Client: A lone histidine sits among the arginines of this helical site on a DUF3486 family protein from Alcanivoracaceae. My binder is a nanobody, with each chain numbered sequentially.

Target: MGYPVIIASPLLDEATVMGRRNFAVNLSDDQREELNKRIDDGAETLDELLAWLRRGKDPDFVSRSALGRYVHKRRARTRALESLAETAALPDEGGRSEALDLMMELATLRVKEARILDRLRELGVL

Starting binder: QVQLVESGGGLVQPGGSLRLSCAASGIISTDNVMGWYRQAPGKQRELVARSVSLLRTNYADSVKGRFTISRDNDKSTVYLQMNSLKPEDTAVYYCNIRQFDDDDYDEYESWGQGTQVTVSS

Backbone model:
């Protein structure tokens, strides 16, 4: 019954672990939008968001650390977008939707850049 | 890891104004959320104002239009401008910060010791 060899099935274990780590891909668009709204409002702590998200689900649906990474990344992107908006010139009417999409993409890239730069500094390369 | 020091409380007449300050020191993440809460004797601590980012703030309904939260440019100090003060604003006001640990993205809170605001004639 307790055969340790089964724990060496990394494909099955990895799929289960990846599901918990990537919980957001398993949310409907409506659920993800509500999560993002709650994060942006800032009223709920990580524990409160976790309890809300787990309601009616397996507690292993999302780990505290996975939700924490999601919340942190979204807040960092929001702050990057706010910084871009402070210096950005709004385009004429013809390019407004594309400009907003590009600004959101640029904000995401700046968050990734900041994380990489921090890591390079920790390694002593920069 | 974070220490919060509030100042600016005191005794004021109804209709008066006060400005509270909260200076944060220690390891402070750029994605922190800072705010003000208050607690009157025998009551639960309640939100007053929260600065989620430079462009996003929350206010309790009871203080909207009278109180303004702001942060200075280095973002280590948060302020609460309190105008048109009423006796029901009497409470201990607490500064709060929420932020994530850099290593494991666990969120933690830190609270100041509080500053007394008393509104009476």
């Amino acid at each position: 019954m307790g055969y340790p060899v089964i724990i060496a099935s990394p494909l099955l274990d990895e799929a289960t672990v990846m599901g918990r780590r990537n919980f957001a891909v398993n949310l409907s668009d409506d659920q993800r939008e509500e999560l993002n709204k709650r994060i942006d409002d800032g009223a709920e702590t990580l524990d409160e968001l976790l309890a809300w998200l787990r309601r009616g689900k397996d507690p292993d649906f999302v780990s505290r650390s996975a939700l924490g990474r999601y919340v942190h990344k979204r807040r960092a992107r929001t702050r990057a977008l706010e910084s871009l908006a402070e210096t950005a010139a709004l385009p004429d009417e013809g390019g407004r939707s594309e400009a907003l999409d590009l600004m959101m993409e640029l904000a995401t890239l700046r968050v990734k850049e900041a994380r990489i730069l921090d890591r390079l500094r920790e390694l002593g390369v920069l | 890891q974070v220490q919060l020091v509030e100042s600016g409380g005191g005794l004021v007449q109804p209709g008066g104004s006060l400005r509270l300050s909260c200076a944060a020191s220690g390891i402070i993440s750029t994605d922190n959320v800072m705010g003000w809460y208050r607690q009157a004797p025998g009551k639960q601590r309640e939100l007053v104002a929260r600065s989620v980012s430079l462009l996003r703030t929350n206010y309790a309904d009871s203080v909207k239009g009278r109180f303004t939260i702001s942060r200075d440019n280095d973002k280590s100090t948060v302020y609460l401008q309190m105008n048109s003060l009423k006796p029901e604003d009497t409470a201990v006001y607490y500064c709060n910060i929420r932020q994530f640990d850099d290593d494991d993205y666990d969120e933690y809170e830190s609270w100041g010791q509080g500053t007394q605001v008393t509104v009476s004639s």

Consultant: That histidine is the target's H72. Every structure and binding effect here is a computed estimate that only experiments could confirm.

Client: Weaker or stronger: the binder with F to L at position 100 and D to Y at position 102? In CDR3, F100 rests on the target's G68, V71 and H72, while D102 has no steady partner.

Consultant: Stronger, as predicted, so this variant becomes the baseline. L100 nestles against the target's L46, G68 and V71, and Y102 lies against H72 and R115. A ring at 102 plausibly adds buried surface, though neither edit is tested alone.

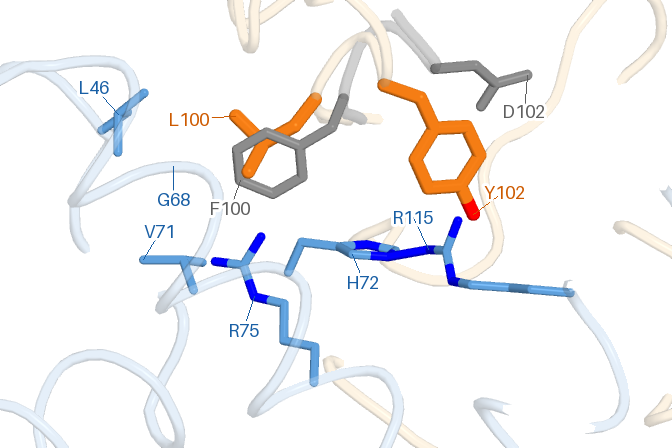
F to L at position 100 and D to Y at position 102 near the target's L46, V71, H72 and R115, with old side chains gray, new ones orange and target residues blue. Throughout, dashed lines are the polar contacts of just the one model drawn; only those that persist from model to model count as bonds in the text.

Client: Would you expect R to H at position 50 and Y to W at position 105 to help engagement? R50, in CDR2, hydrogen-bonds to the target's D41 backbone and touches G42 and A43; Y105, in CDR3, covers S65, G68 and R69.

Consultant: No, they should hinder it. H50 keeps those contacts, and W105 adds the target's H72 and a backbone hydrogen bond with R64, so contacts don't explain the drop.

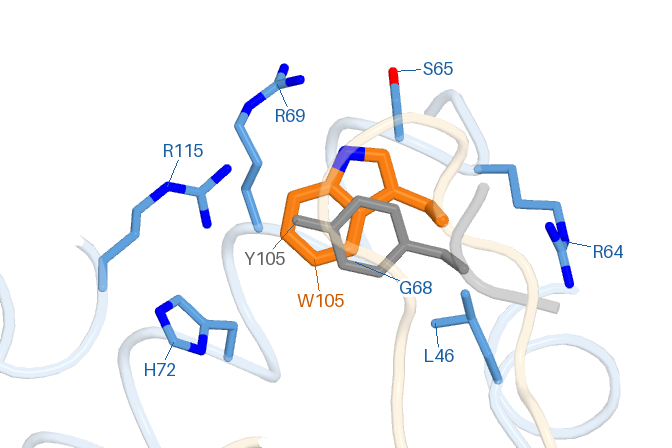
Y to W at position 105, near the target's R64, S65, G68, R69 and H72.

Client: Should I expect V to T at position 52 and Y to L at position 102 to leave binding intact? V52, in CDR2, touches the target's D40, and Y102 meets H72 and R115.

Consultant: Expect a large change for the worse, with no reliable docking. Leucine may be a poor substitute for a flat ring against histidine and arginine, but T52 could also contribute.

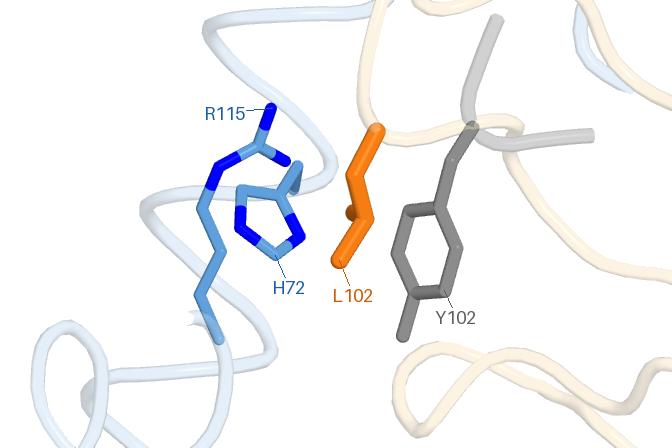
Y to L at position 102, beside the target's H72 and R115.

Client: Should I prioritize L to F at position 100 and Y to F at position 102? L100 contacts the target's L46, G68 and V71; Y102 contacts H72 and R115.

Consultant: No, predicted binding falls. F100 adds H72, but F102 only grazes the target's D118 and E122. The tyrosine hydroxyl may help seat the ring, or the bulkier F100 may displace it.

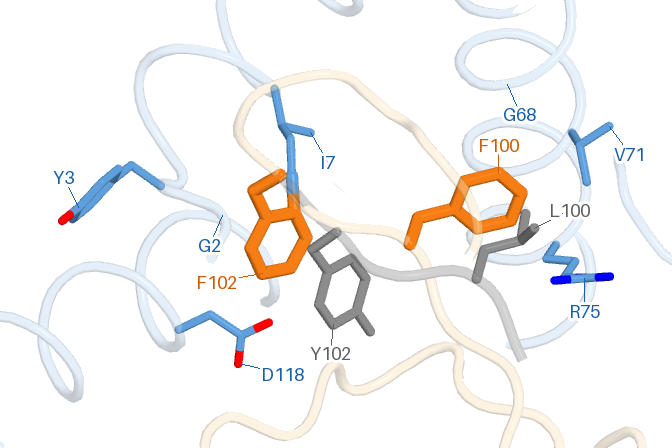
L to F at position 100 and Y to F at position 102, with the target's G68, V71, R75 and D118.

Client: Sort V to A at position 33 with S to G at position 53: stronger, weaker or no change. V33, in CDR1, leans on the target's R75; S53, in CDR2, hydrogen-bonds to E82.

Consultant: A much weaker binder in the prediction, with no settled placement. Both side chains shrink, presumably costing packing and a hydrogen bond.

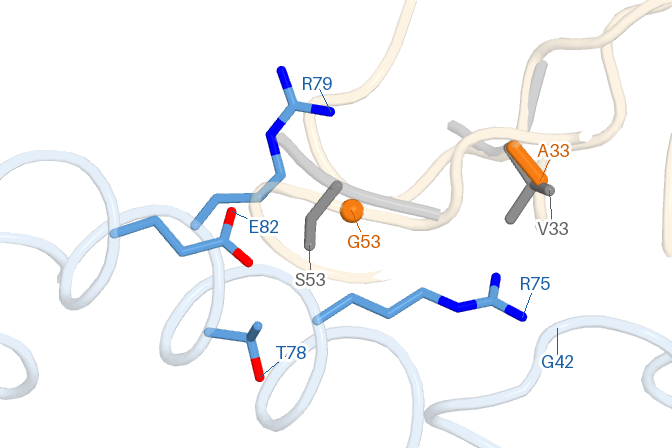
V to A at position 33 and S to G at position 53, overlaid on the baseline pose near the target's R75 and E82.

Client: Could you tell me whether R to M at position 50 and Y to L at position 102 improve affinity? R50 holds the target's D41–A43 loop, and Y102 sits against H72 and R115.

Consultant: No, predicted affinity drops sharply and the pose is uncertain. Methionine lacks arginine's hydrogen-bonding tip, and L102 again accompanies a large loss.

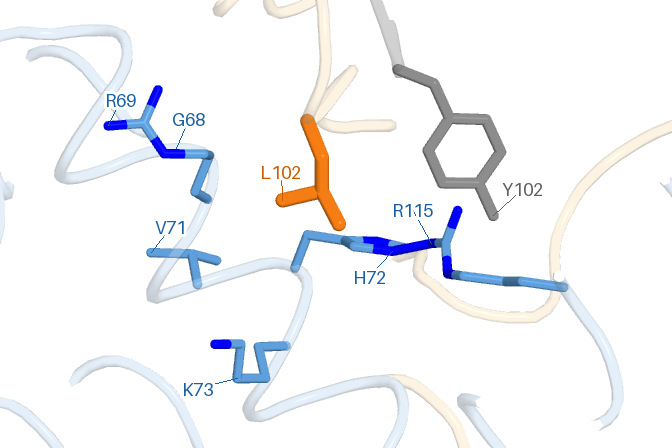
Y to L at position 102, overlaid on the baseline pose near the target's H72 and R115.

Client: Weaker or stronger: T to G at position 30 with Y to G at position 105? T30, in CDR1, makes a backbone hydrogen bond with the target's R79; Y105 covers S65, G68 and R69.

Consultant: Neither, by prediction, so the baseline stays. Both glycines merely brush the target, while the binder's D31 gains salt bridges to R75 and R79, perhaps compensating. The ring at 105 looks dispensable.

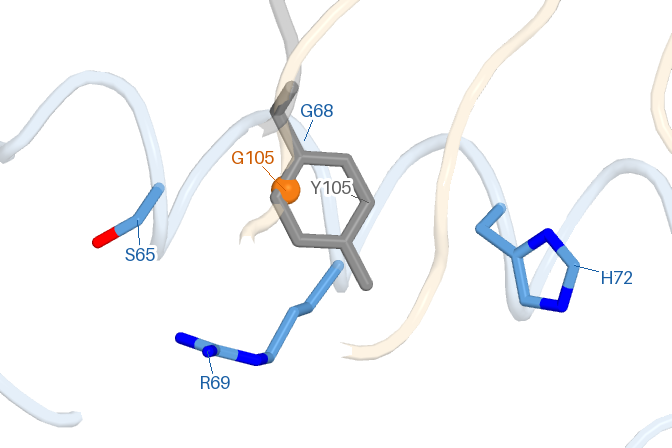
Y to G at position 105, beside the target's S65, G68, R69 and H72.

Client: Would you expect Y to L at position 105 and E to S at position 107 to help? Y105 lies along the target's S65, G68 and R69; E107, in CDR3, touches T45 and hydrogen-bonds to the L46 backbone.

Consultant: No, they should hinder engagement badly; no dependable complex emerges. Since glycine is tolerated at 105, I suspect serine is too short to reach that backbone.

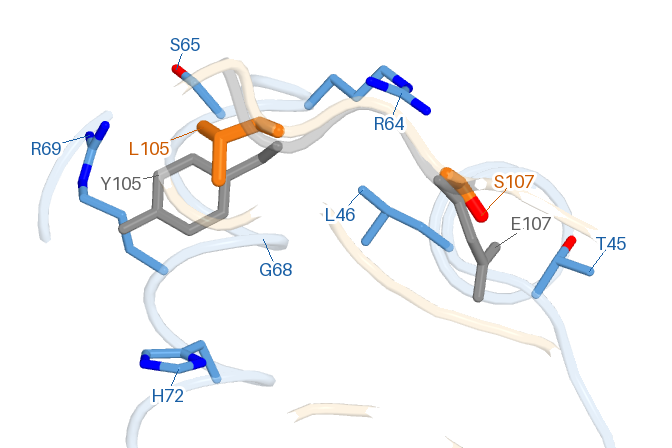
Y to L at position 105 and E to S at position 107, near the target's T45, L46, S65 and R69.

Client: Would Y to W at position 105 and E to V at position 107 leave binding intact? They replace the same contacts, around the target's G68 and L46.

Consultant: They should change it greatly for the worse, leaving the docking unresolved. Valine's side chain cannot accept a hydrogen bond, and W105 appears earlier with a milder loss, which points toward 107.

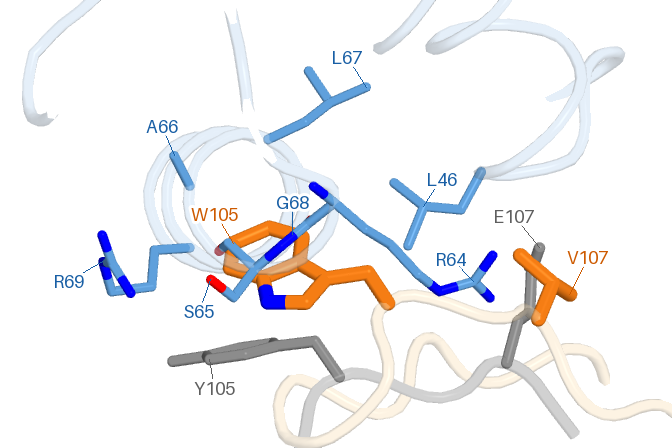
Y to W at position 105 and E to V at position 107, overlaid on the baseline pose near the target's L46, R64 and G68.

Client: Should I prioritize S to M at position 53 and E to D at position 107? S53 bonds to the target's E82, and E107 to the L46 backbone.

Consultant: No, predicted binding falls steeply, without a credible pose. Methionine removes the hydroxyl, and aspartate keeps the charge but shortens the reach; either could be responsible.

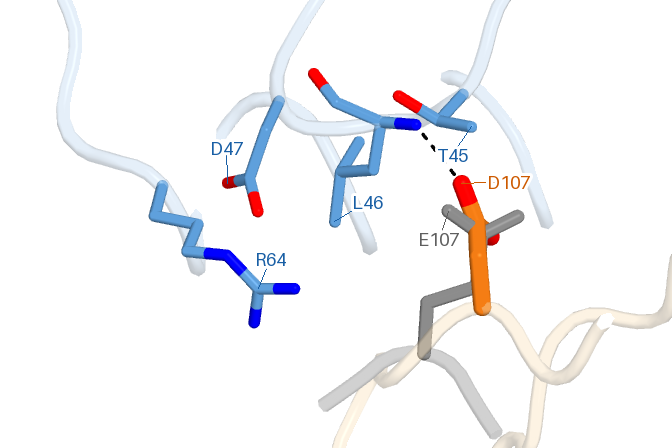
E to D at position 107, near the target's T45, L46, D47 and R64.

Client: Which bin for R to Y at position 98 with D to Y at position 106? In CDR3, R98 hydrogen-bonds to the target's G42 and E44 backbone, and D106 forms a salt bridge with R64.

Consultant: Much weaker, as modelled, with no clear binding mode. Arginine can donate to several carbonyls at once, which tyrosine cannot, though bulk at 106 may matter too.

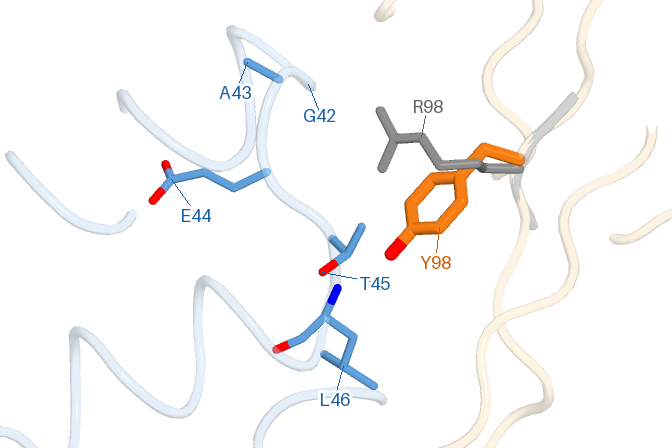
R to Y at position 98, overlaid on the baseline pose beside the target's G42 to L46.

Client: Do R to I at position 50 and L to S at position 54 improve affinity? R50 grips the target's D41–A43 loop; L54, in CDR2, touches E82 and E86 and makes a backbone hydrogen bond with E82.

Consultant: No, computed affinity drops heavily, and the placement is unreliable. Isoleucine offers the loop no side-chain donor, and serine probably sacrifices packing.

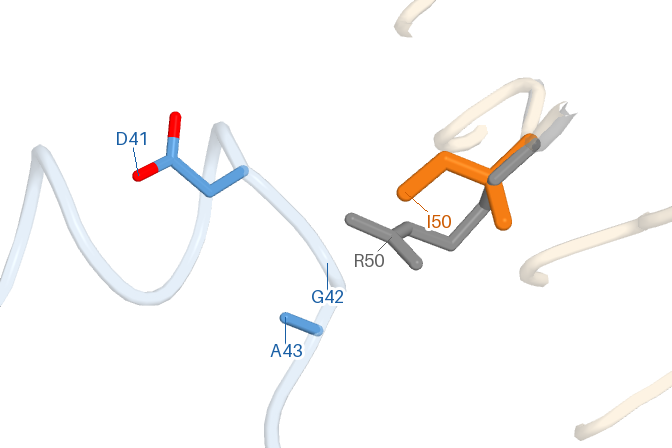
R to I at position 50, overlaid on the baseline pose near the target's D41, G42 and A43.

Client: Weaker or stronger: R to K at position 50 with R to N at position 98? Both arginines bond to target backbone, R50 at D41 and R98 at G42 and E44.

Consultant: Far weaker by prediction, with no trustworthy docking. Lysine preserves the charge, so arginine's shape and donors may be what count, unless the shorter N98 accounts for it all.

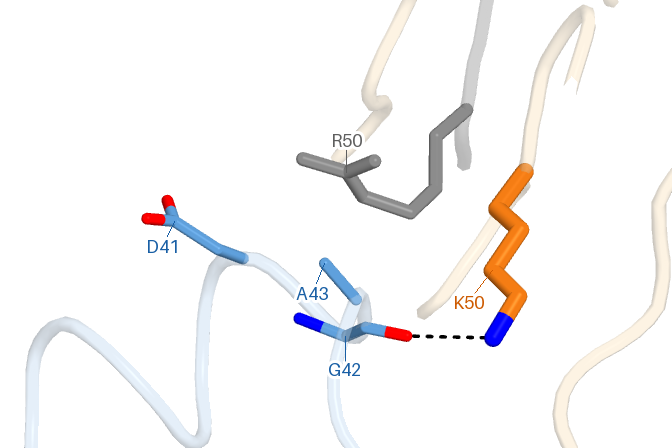
R to K at position 50, beside the target's D41, G42 and A43.

Client: Would you expect S to T at position 53 and D to N at position 106 to help? S53 hydrogen-bonds to the target's E82, and D106 pairs with R64.

Consultant: Yes, they should help, and this variant becomes the baseline. T53 keeps the E82 bond and also rests on T78 and R79, plausibly through its added methyl. N106 only skims R64, so that salt bridge appears unnecessary.

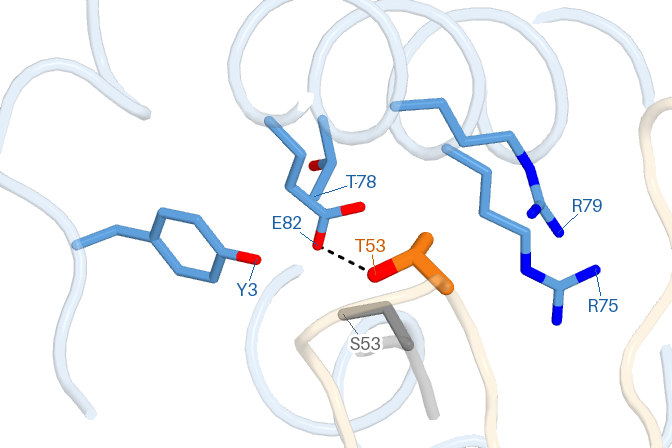
S to T at position 53, near the target's R75, T78, R79 and E82.

Client: Should D to S at position 104 and Y to G at position 105 leave binding intact? D104, in CDR3, has no lasting contact; Y105 now covers the target's S65, G68, R69 and H72.

Consultant: They should change it for the better, giving a new baseline. S104 grazes the target's S65, G105 makes a backbone hydrogen bond with R64, and Y102 gains K73. A slimmer loop may settle more easily, although G105 in its earlier pairing brings no gain.

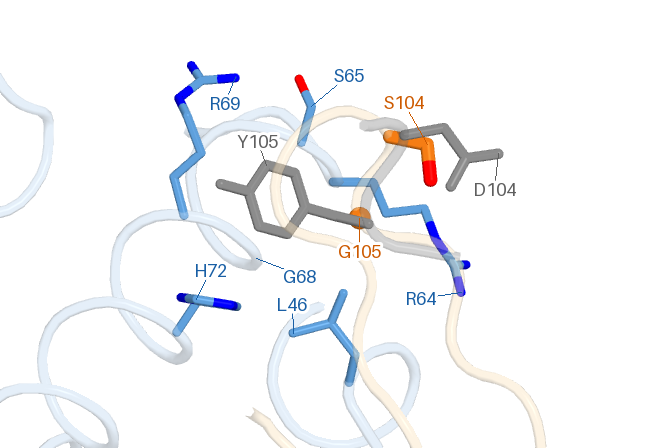
D to S at position 104 and Y to G at position 105, near the target's R64, S65, R69 and H72.

Client: Should I prioritize T to A at position 30 and R to Y at position 50? T30 now hydrogen-bonds to the target's R79 and D118 and touches A114; R50 bonds to the D41 and G42 backbone.

Consultant: No, predicted binding falls sharply. The binder adopts a different pose, with A30 lacking a steady partner and Y50 over the target's E82, A85 and E86, hydrogen-bonding to E86. Losing both anchors probably lets it shift.

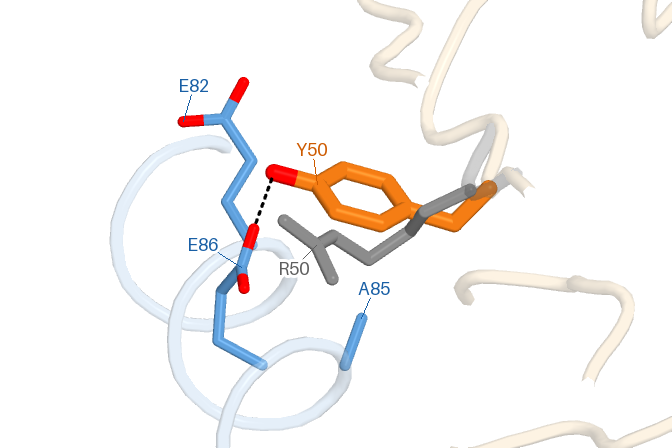
R to Y at position 50, with the old binder overlaid on the new pose near the target's E82, A85 and E86.

Client: Which design comes out best?

Consultant: The baseline carrying T53, L100, Y102, S104, G105 and N106. It is predicted to bind far better than the start, with moderate confidence in its interface.

Final binder: QVQLVESGGGLVQPGGSLRLSCAASGIISTDNVMGWYRQAPGKQRELVARSVTLLRTNYADSVKGRFTISRDNDKSTVYLQMNSLKPEDTAVYYCNIRQLDYDSGNEYESWGQGTQVTVSS

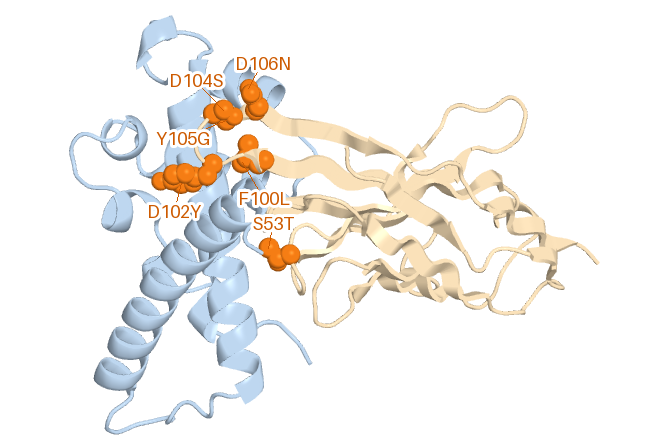
The whole final complex, target pale blue and binder pale orange, with side chains that differ from the start as orange spheres.

Client: What does this target want from a binder?

Consultant: The predictions favor binder arginines at 50 and 98, donating to the target's D41–E44 backbone, and a full-length glutamate at 107 reaching L46. They favor leucine at 100 against G68 and V71, tyrosine at 102 between H72 and R115, and a small hydroxyl side chain at 53, preferably threonine, facing E82. Positions 104 to 106 do well with small, uncharged residues. Avoid replacing R50, R98 or E107, putting leucine at 102 or tryptophan at 105, or removing the hydroxyl at 53. Because the edits come in pairs, each of these preferences remains an inference.